Nanobody variants against a Mesorhizobium DUF982 domain-containing protein

Target, the DUF982 domain-containing protein from Mesorhizobium: MPAFIPITIYLNDRSMLIASIPDAETALQQPWPFMDKPSRLEAIRMIEECLAGHCTQQAAFDAFKAAASEQGLLKRKPPSIGLRKFDGVAEDLL

Starting nanobody (VHH), numbered sequentially along the chain: QVQLVETGGGLVQPGGSLRLSCTASGFTIMHNFMNWVRQAPGKGLEWLSRILAYLGSTKYADSVKGRFTISRDNAKNTLYLQMNSLQPDDTAVYFCARITSGSGGISRGSGSWGQGTQVTVSS

Predicted structure:
Amino acid sequence: MPAFIPITIYLNDRSMLIASIPDAETALQQPWPFMDKPSRLEAIRMIEECLAGHCTQQAAFDAFKAAASEQGLLKRKPPSIGLRKFDGVAEDLL
Amino acid sequence: QVQLVETGGGLVQPGGSLRLSCTASGFTIMHNFMNWVRQAPGKGLEWLSRILAYLGSTKYADSVKGRFTISRDNAKNTLYLQMNSLQPDDTAVYFCARITSGSGGISRGSGSWGQGTQVTVSS
Repeated sequence: MPAFIPITIYLNDRSMLIASIPDAETALQQPWPFMDKPSRLEAIRMIEECLAGHCTQQAAFDAFKAAASEQGLLKRKPPSIGLRKFDGVAEDLL
Repeated sequence: QVQLVETGGGLVQPGGSLRLSCTASGFTIMHNFMNWVRQAPGKGLEWLSRILAYLGSTKYADSVKGRFTISRDNAKNTLYLQMNSLQPDDTAVYFCARITSGSGGISRGSGSWGQGTQVTVSS
């Protein structure tokens, strides 16, 4: 059973579905707008702790979501130049 | 300023060994994933190995597993790649990086990669 509700993030002009802790780890290995923000570094720490069995998947996911939220990754941005994207995901709702 | 500087490349005979070093400045390697990537002549980027932050667990591409060992010295803010049993197809420019992938594959980001060090395996 999933430990958390999957989310979609928008990073580097693409959408990524984060449905597992490994998905979050993959996203953290891409360039983020702010590489050294404490929340992003904490997300890295928590993801690793979860993979080592030292924290729950929910705790690691919450840290990831907080970092993504802080950097505006939960909201779709328009493509910057006429590149097409596969993006059927609606923008975030309140 | 974020900077990564690779050293230790060179010419080696098949079956030989080399140890690469990568010194980081402007960030703490222990707080980040750290990776080795290579680019062989005329080919794309190939991810080789990653060491995780804090806990230091390691992962390897199948092509180098058992021959290459990633490690780090947090006091020196330096990443290492020990390469053993080198073969001619290991010839490449070797990079260290804290960020290796975009959604379409491996890509370089500003300040996240070094300039690389050449490794040549040839008799």

All structures and binding outcomes here were predicted by computation, and none was measured.

1. The first step made R98L in CDR3 of the binder, where R98 lay against target M35 and formed a salt bridge with target D36. The predicted direction for binding was sharply downward. The variant could not be placed on the target with confidence. Leucine might suit a methionine neighbor but cannot pair with an aspartate, so the missing charge was the likely cause. The starting sequence remained the working design.

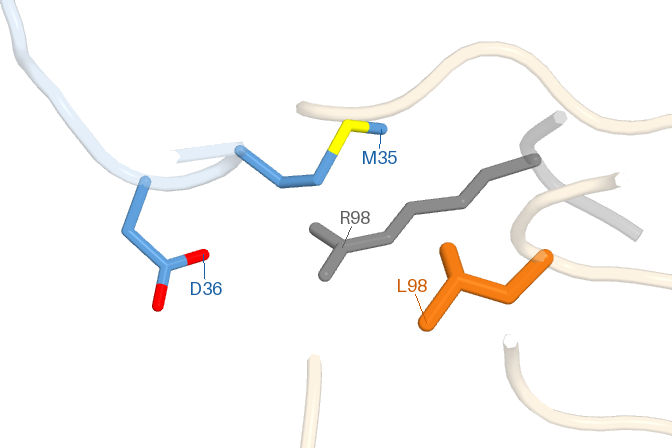
R98L beside target M35 and D36, with the old side chain in gray, the new one in orange and target residues in blue. These views use one predicted model apiece and draw its polar contacts as dashes; only those that persist from model to model count as bonds in the text.

2. N32S shortened a CDR1 residue that only grazed target R40, L41 and I44. In this model, the mutation appeared to leave the binder far worse at binding the target. No reliable pose emerged, and N32 was kept. Such light contacts did not explain the loss, though the asparagine may have helped to shape its own loop.

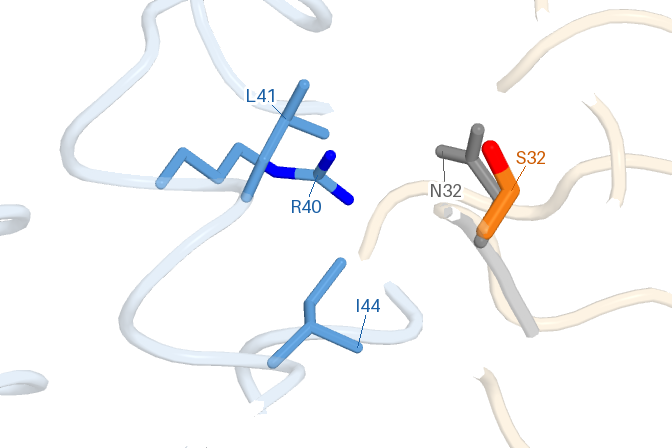
N32S laid onto the earlier design's pose, with target R40, L41 and I44.

3. R98I put a beta-branched hydrophobic residue in place of the CDR3 arginine that touched target M35 and paired with D36. After this mutation, the binder was predicted to bind more loosely. Its position on the target was uncertain, and R98 stayed. Like leucine, isoleucine offered the acidic D36 no partner, which probably accounted for the decline.

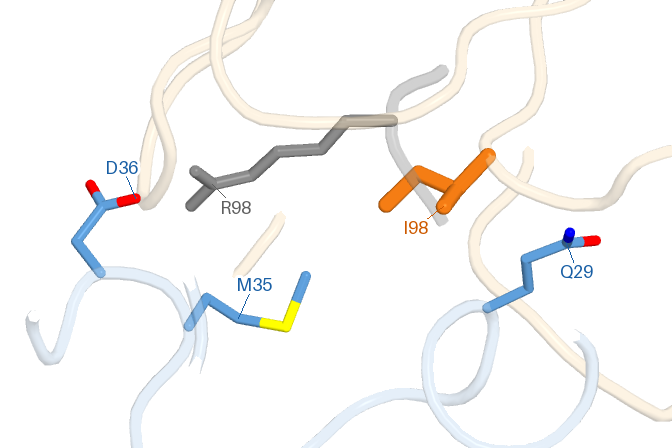
R98I with target Q29, M35 and D36.

4. G102H added an imidazole side chain in CDR3, where the glycine had just brushed target Q30. Carrying G102H, the binder was expected to attach about as firmly as before. H102 made glancing contact with target P31, and binder S103 gained a backbone hydrogen bond with target R14. These changes apparently brought little net benefit, and the mutation was not carried forward.

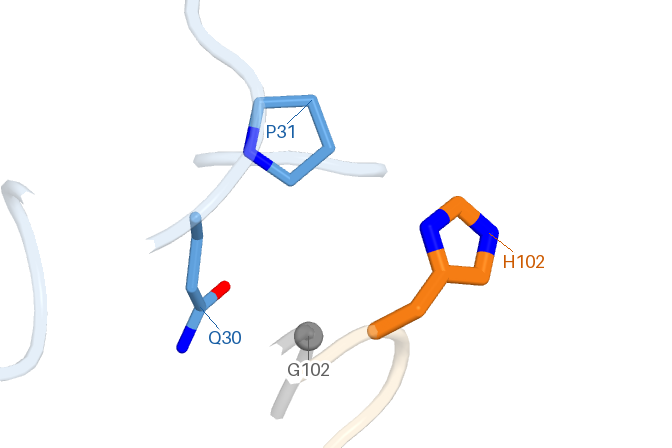
G102H near target Q30 and P31.

5. F33E replaced the CDR1 ring that rested against target E25, L28, Q29, I44 and E48. Following this mutation, the target was predicted to be bound far more poorly than by the working design. No dependable complex was obtained. The glutamate probably gave up broad packing across these helical residues while bringing a negative charge close to E25 and E48. F33 was retained.

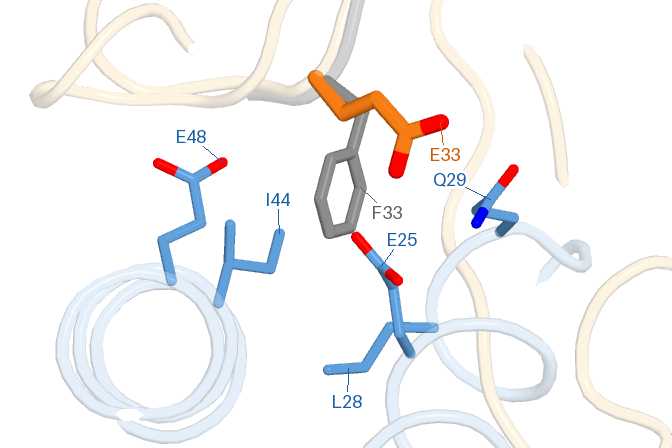
F33E superimposed on the earlier design's pose, with target E25, L28, Q29, I44 and E48.

6. S112Y enlarged a CDR3 serine that had only marginal contact with target M35. Relative to the working design, it greatly weakened the modelled association and was dropped. The variant had no trustworthy pose from which to read a cause. One possibility was that the bulky ring disturbed the conformation of CDR3.

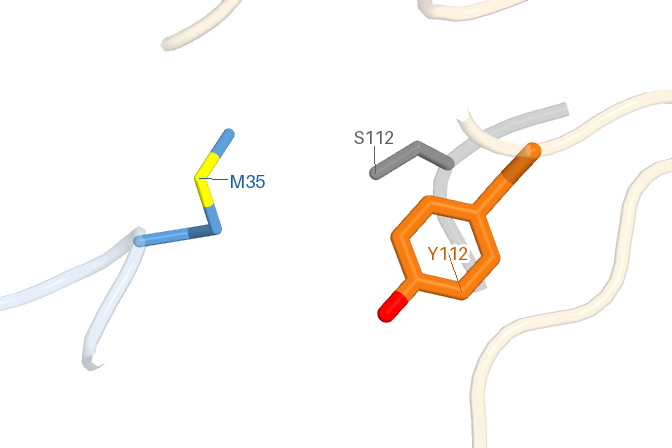
S112Y next to target M35.

7. S103A removed the hydroxyl from a CDR3 residue that lightly touched target R14 and Q30. Predicted binding to the target moved upward. A103 had no consistent contact with the target, and binder F33 no longer lay against target E48, so the contacts did not explain the gain. Alanine may have favored a more suitable loop shape. S103A entered the working design.

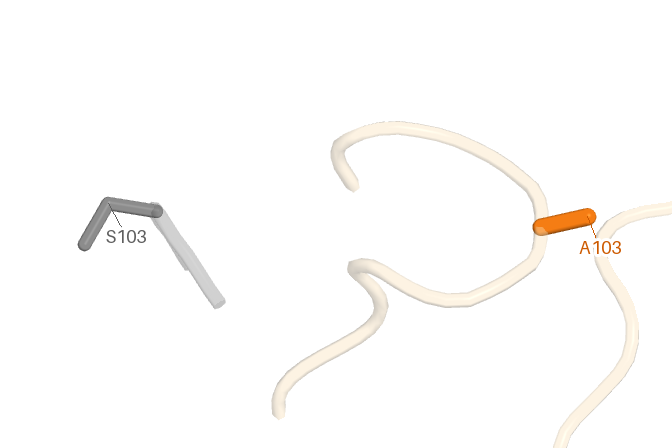
S103A with the old binder laid onto the new pose and no target residue near enough to draw.

8. I99L, made on the S103A background, moved the branch point of a CDR3 side chain that sat against target Q30 and P31. In the model, this left the binder much worse at binding. No convincing placement was found, and I99 was kept. Since the two residues are nearly alike in size and hydrophobicity, the result suggested that the exact shape of isoleucine mattered beside this target loop.

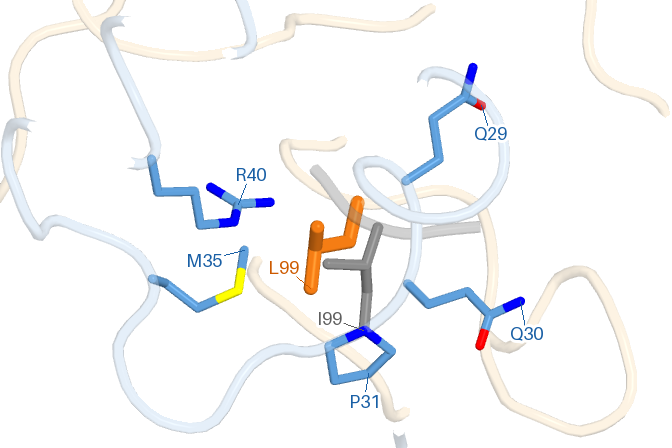
I99L among target Q29, Q30, P31, M35 and R40.

9. R50Y exchanged the CDR2 arginine that formed a salt bridge with target E25 for a neutral aromatic residue. After R50Y, the binder was expected to bind far more loosely. Its pose could not be established. Tyrosine can donate a hydrogen bond but cannot balance the charge of a glutamate, so losing the ion pair was a plausible cause. R50 stayed.

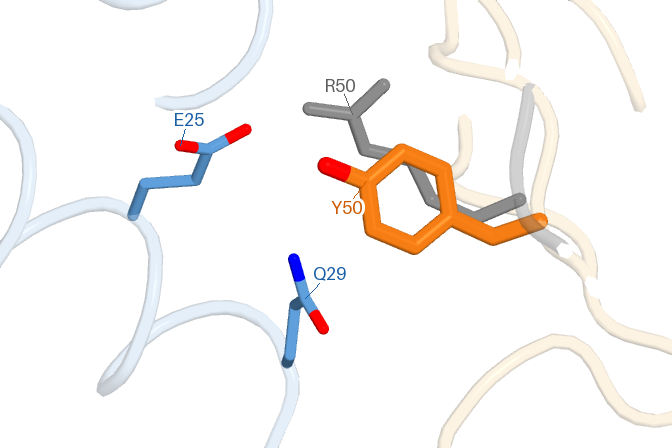
R50Y with target E25 and Q29.

10. A53H introduced a larger side chain at a CDR2 position that made a backbone hydrogen bond with target E48. With this mutation, the binder was predicted to attach much less firmly. The complex was too uncertain to assign new contacts, and the alanine was retained. A backbone approaching the target helix this closely may have left too little room for a ring.

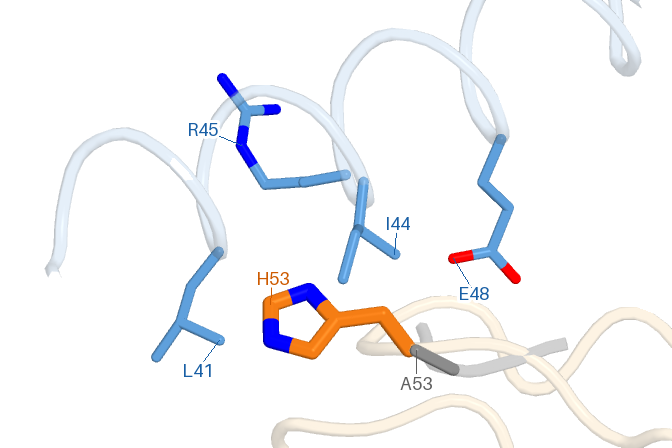
A53H with target L41, I44, R45 and E48.

11. M30E placed a negative charge in CDR1, where the methionine had no persistent contact with the target. Following M30E, the target was bound less well in the model than by the working design. E30 also lacked a stable partner, so direct contacts gave no explanation. An effect on loop structure or on longer-range electrostatics was possible. The mutation was set aside.

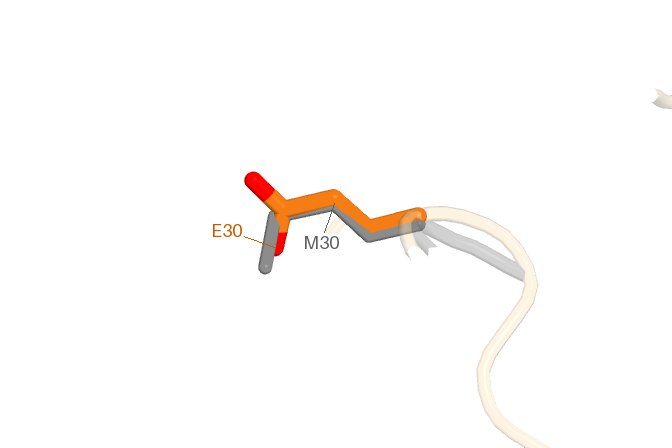
M30E, with no target residue close enough to be shown.

12. R98G removed the whole CDR3 side chain that lay along target M35 and paired with D36. Compared with the working design, it severely weakened the predicted association, and no reliable pose remained. Glycine lost the packing and probably loosened the loop, but what it shared with leucine and isoleucine was the absence of charge. That again pointed to the salt bridge, and R98 was kept.

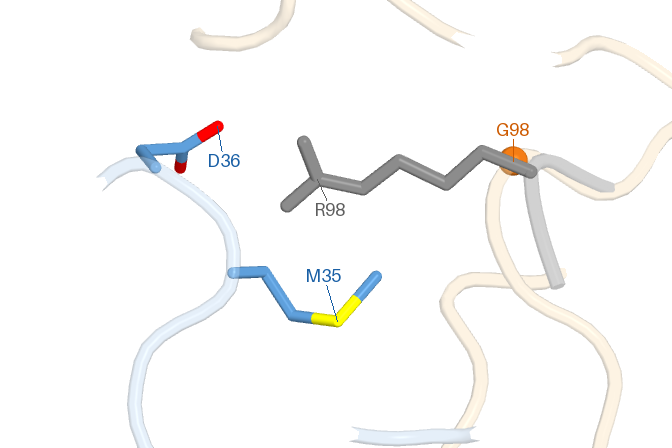
R98G overlaid on the earlier design's pose, with target M35 and D36.

13. H31L substituted an aliphatic side chain for the CDR1 histidine that leaned on target L41. The computed direction for binding was downward. The pose shifted, with L31 meeting target M35 and D36 and making a backbone hydrogen bond with R40. Binder R50 gained a salt bridge with target E48, binder L52 reached target I44, and binder Y54 moved from target R45 to L41. Binder A53 and Y54 lost their backbone hydrogen bonds with target E48. The new contacts apparently did not repay the displacement of CDR2, and the mutation was not kept.

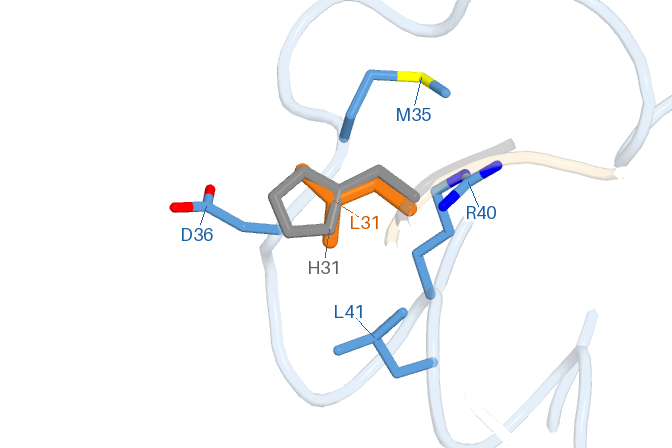
H31L with the old binder laid onto the new pose, showing target M35, D36, R40 and L41.

14. H31Y gave the same CDR1 position, where histidine touched target L41, a larger aromatic ring. In this model, the mutation appeared to make the binder far better at binding the target. Y31 still rested on L41. In CDR2, L55 gained contact with target E49, and G56 and S57 gained backbone hydrogen bonds with target E48, while A53 lost its own. Taken with the leucine result, this suggested that a flat ring held position 31 on L41, and that the larger one helped seat CDR2 against the helix. H31Y joined S103A in the working design.

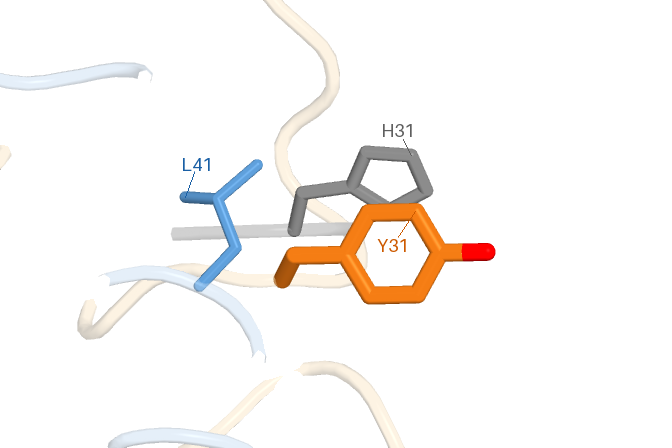
H31Y beside target L41.

15. Y54E replaced a CDR2 tyrosine that lay against target R45 and made a backbone hydrogen bond with target E48. After this mutation, predicted binding was far looser, and the binder had no well-defined placement. A glutamate might in principle have paired with R45, but it probably lost the ring's packing and was repelled by target E48 and E49. Y54 was retained.

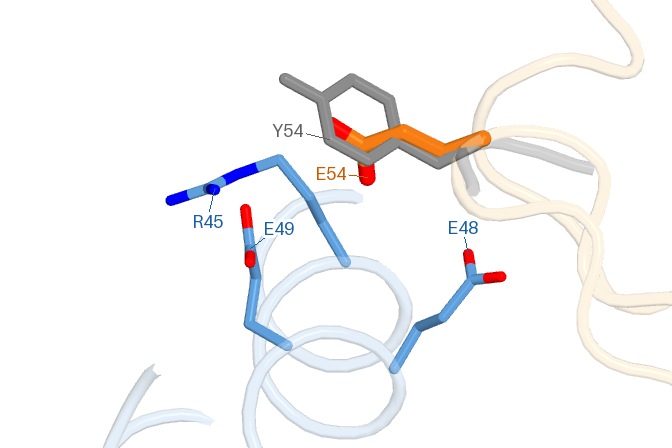
Y54E laid onto the earlier design's pose, with target R45, E48 and E49.

16. K59N removed a positive charge from CDR2, where the lysine only skimmed target E25. Carrying K59N, the binder was expected to hold the target far less firmly. N59 made no lasting contact. Binder R50 lost its salt bridge with E25 and hydrogen-bonded to target Q29 instead, while binder N35 lost its hydrogen bond to Q29. The lysine may have supported this polar network despite its slight direct contact, and it was kept.

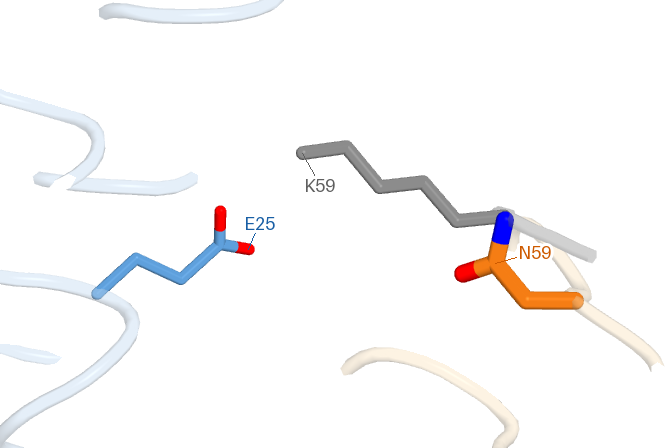
K59N near target E25.

17. I99N put a polar amide in place of the CDR3 isoleucine, which in the working design now nestled against target Q29, P31 and M35. Relative to that design, the mutation greatly weakened the computed association and was not adopted. N99 touched target Q29 and Q30 but no longer P31 or M35, and binder N35 lost its hydrogen bond to Q29. Together with I99L, this implied that the site needed both a nonpolar surface and a particular shape.

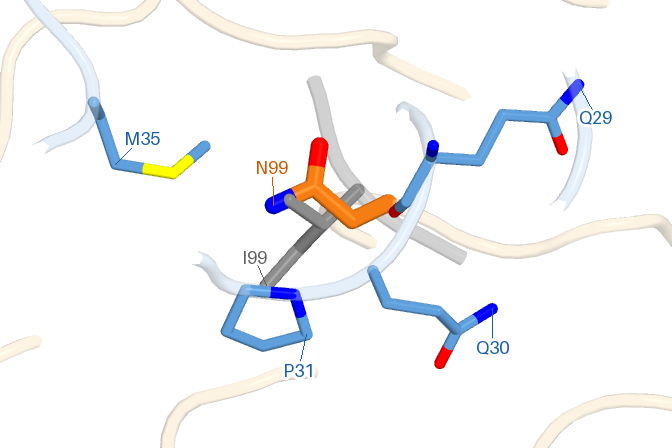
I99N with target Q29, Q30, P31 and M35.

The best design overall was H31Y+S103A. It ranked far above the start in predicted binding, and its interface was modelled with moderate confidence.

Final sequence: QVQLVETGGGLVQPGGSLRLSCTASGFTIMYNFMNWVRQAPGKGLEWLSRILAYLGSTKYADSVKGRFTISRDNAKNTLYLQMNSLQPDDTAVYFCARITSGAGGISRGSGSWGQGTQVTVSS

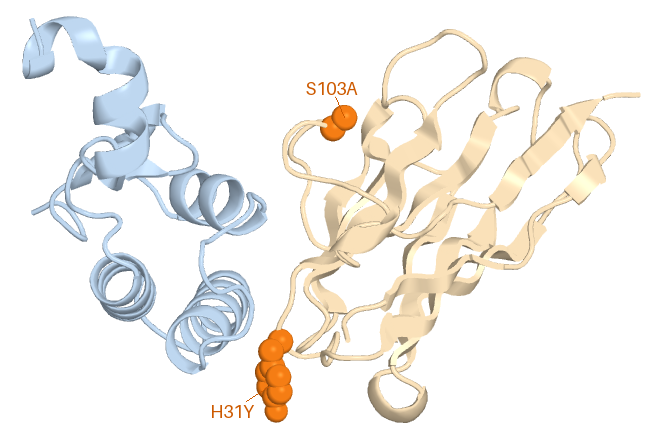
The whole final complex, with the target in pale blue, the binder in pale orange and the side chains changed by H31Y+S103A as orange spheres.

Against this target, the predictions favored aromatic binder residues on the helices: Y31 on target L41, F33 across target E25, L28, Q29 and I44, and Y54 on target R45. They favored arginines opposite acidic residues, with binder R50 paired to target E25 and binder R98 to target D36, and a lysine at binder position 59 near E25. CDR2 did best lying close to the helix, with alanine at 53 and backbone hydrogen bonds from residues 54 to 57 to target E48. In CDR3, isoleucine at 99 suited target Q29, P31 and M35, next to a main-chain hydrogen bond between binder T100 and target Q29. Alanine was preferred to serine at 103, for no evident contact reason.

The predictions disfavored removing the binder's positive charge at 50, 59 or 98, placing glutamate at 30, 33 or 54, using leucine at 31, and changing the shape or polarity of I99. Rings at 53 and 112 and serine at 32 also fared badly, so a side chain with little target contact was not necessarily free to change.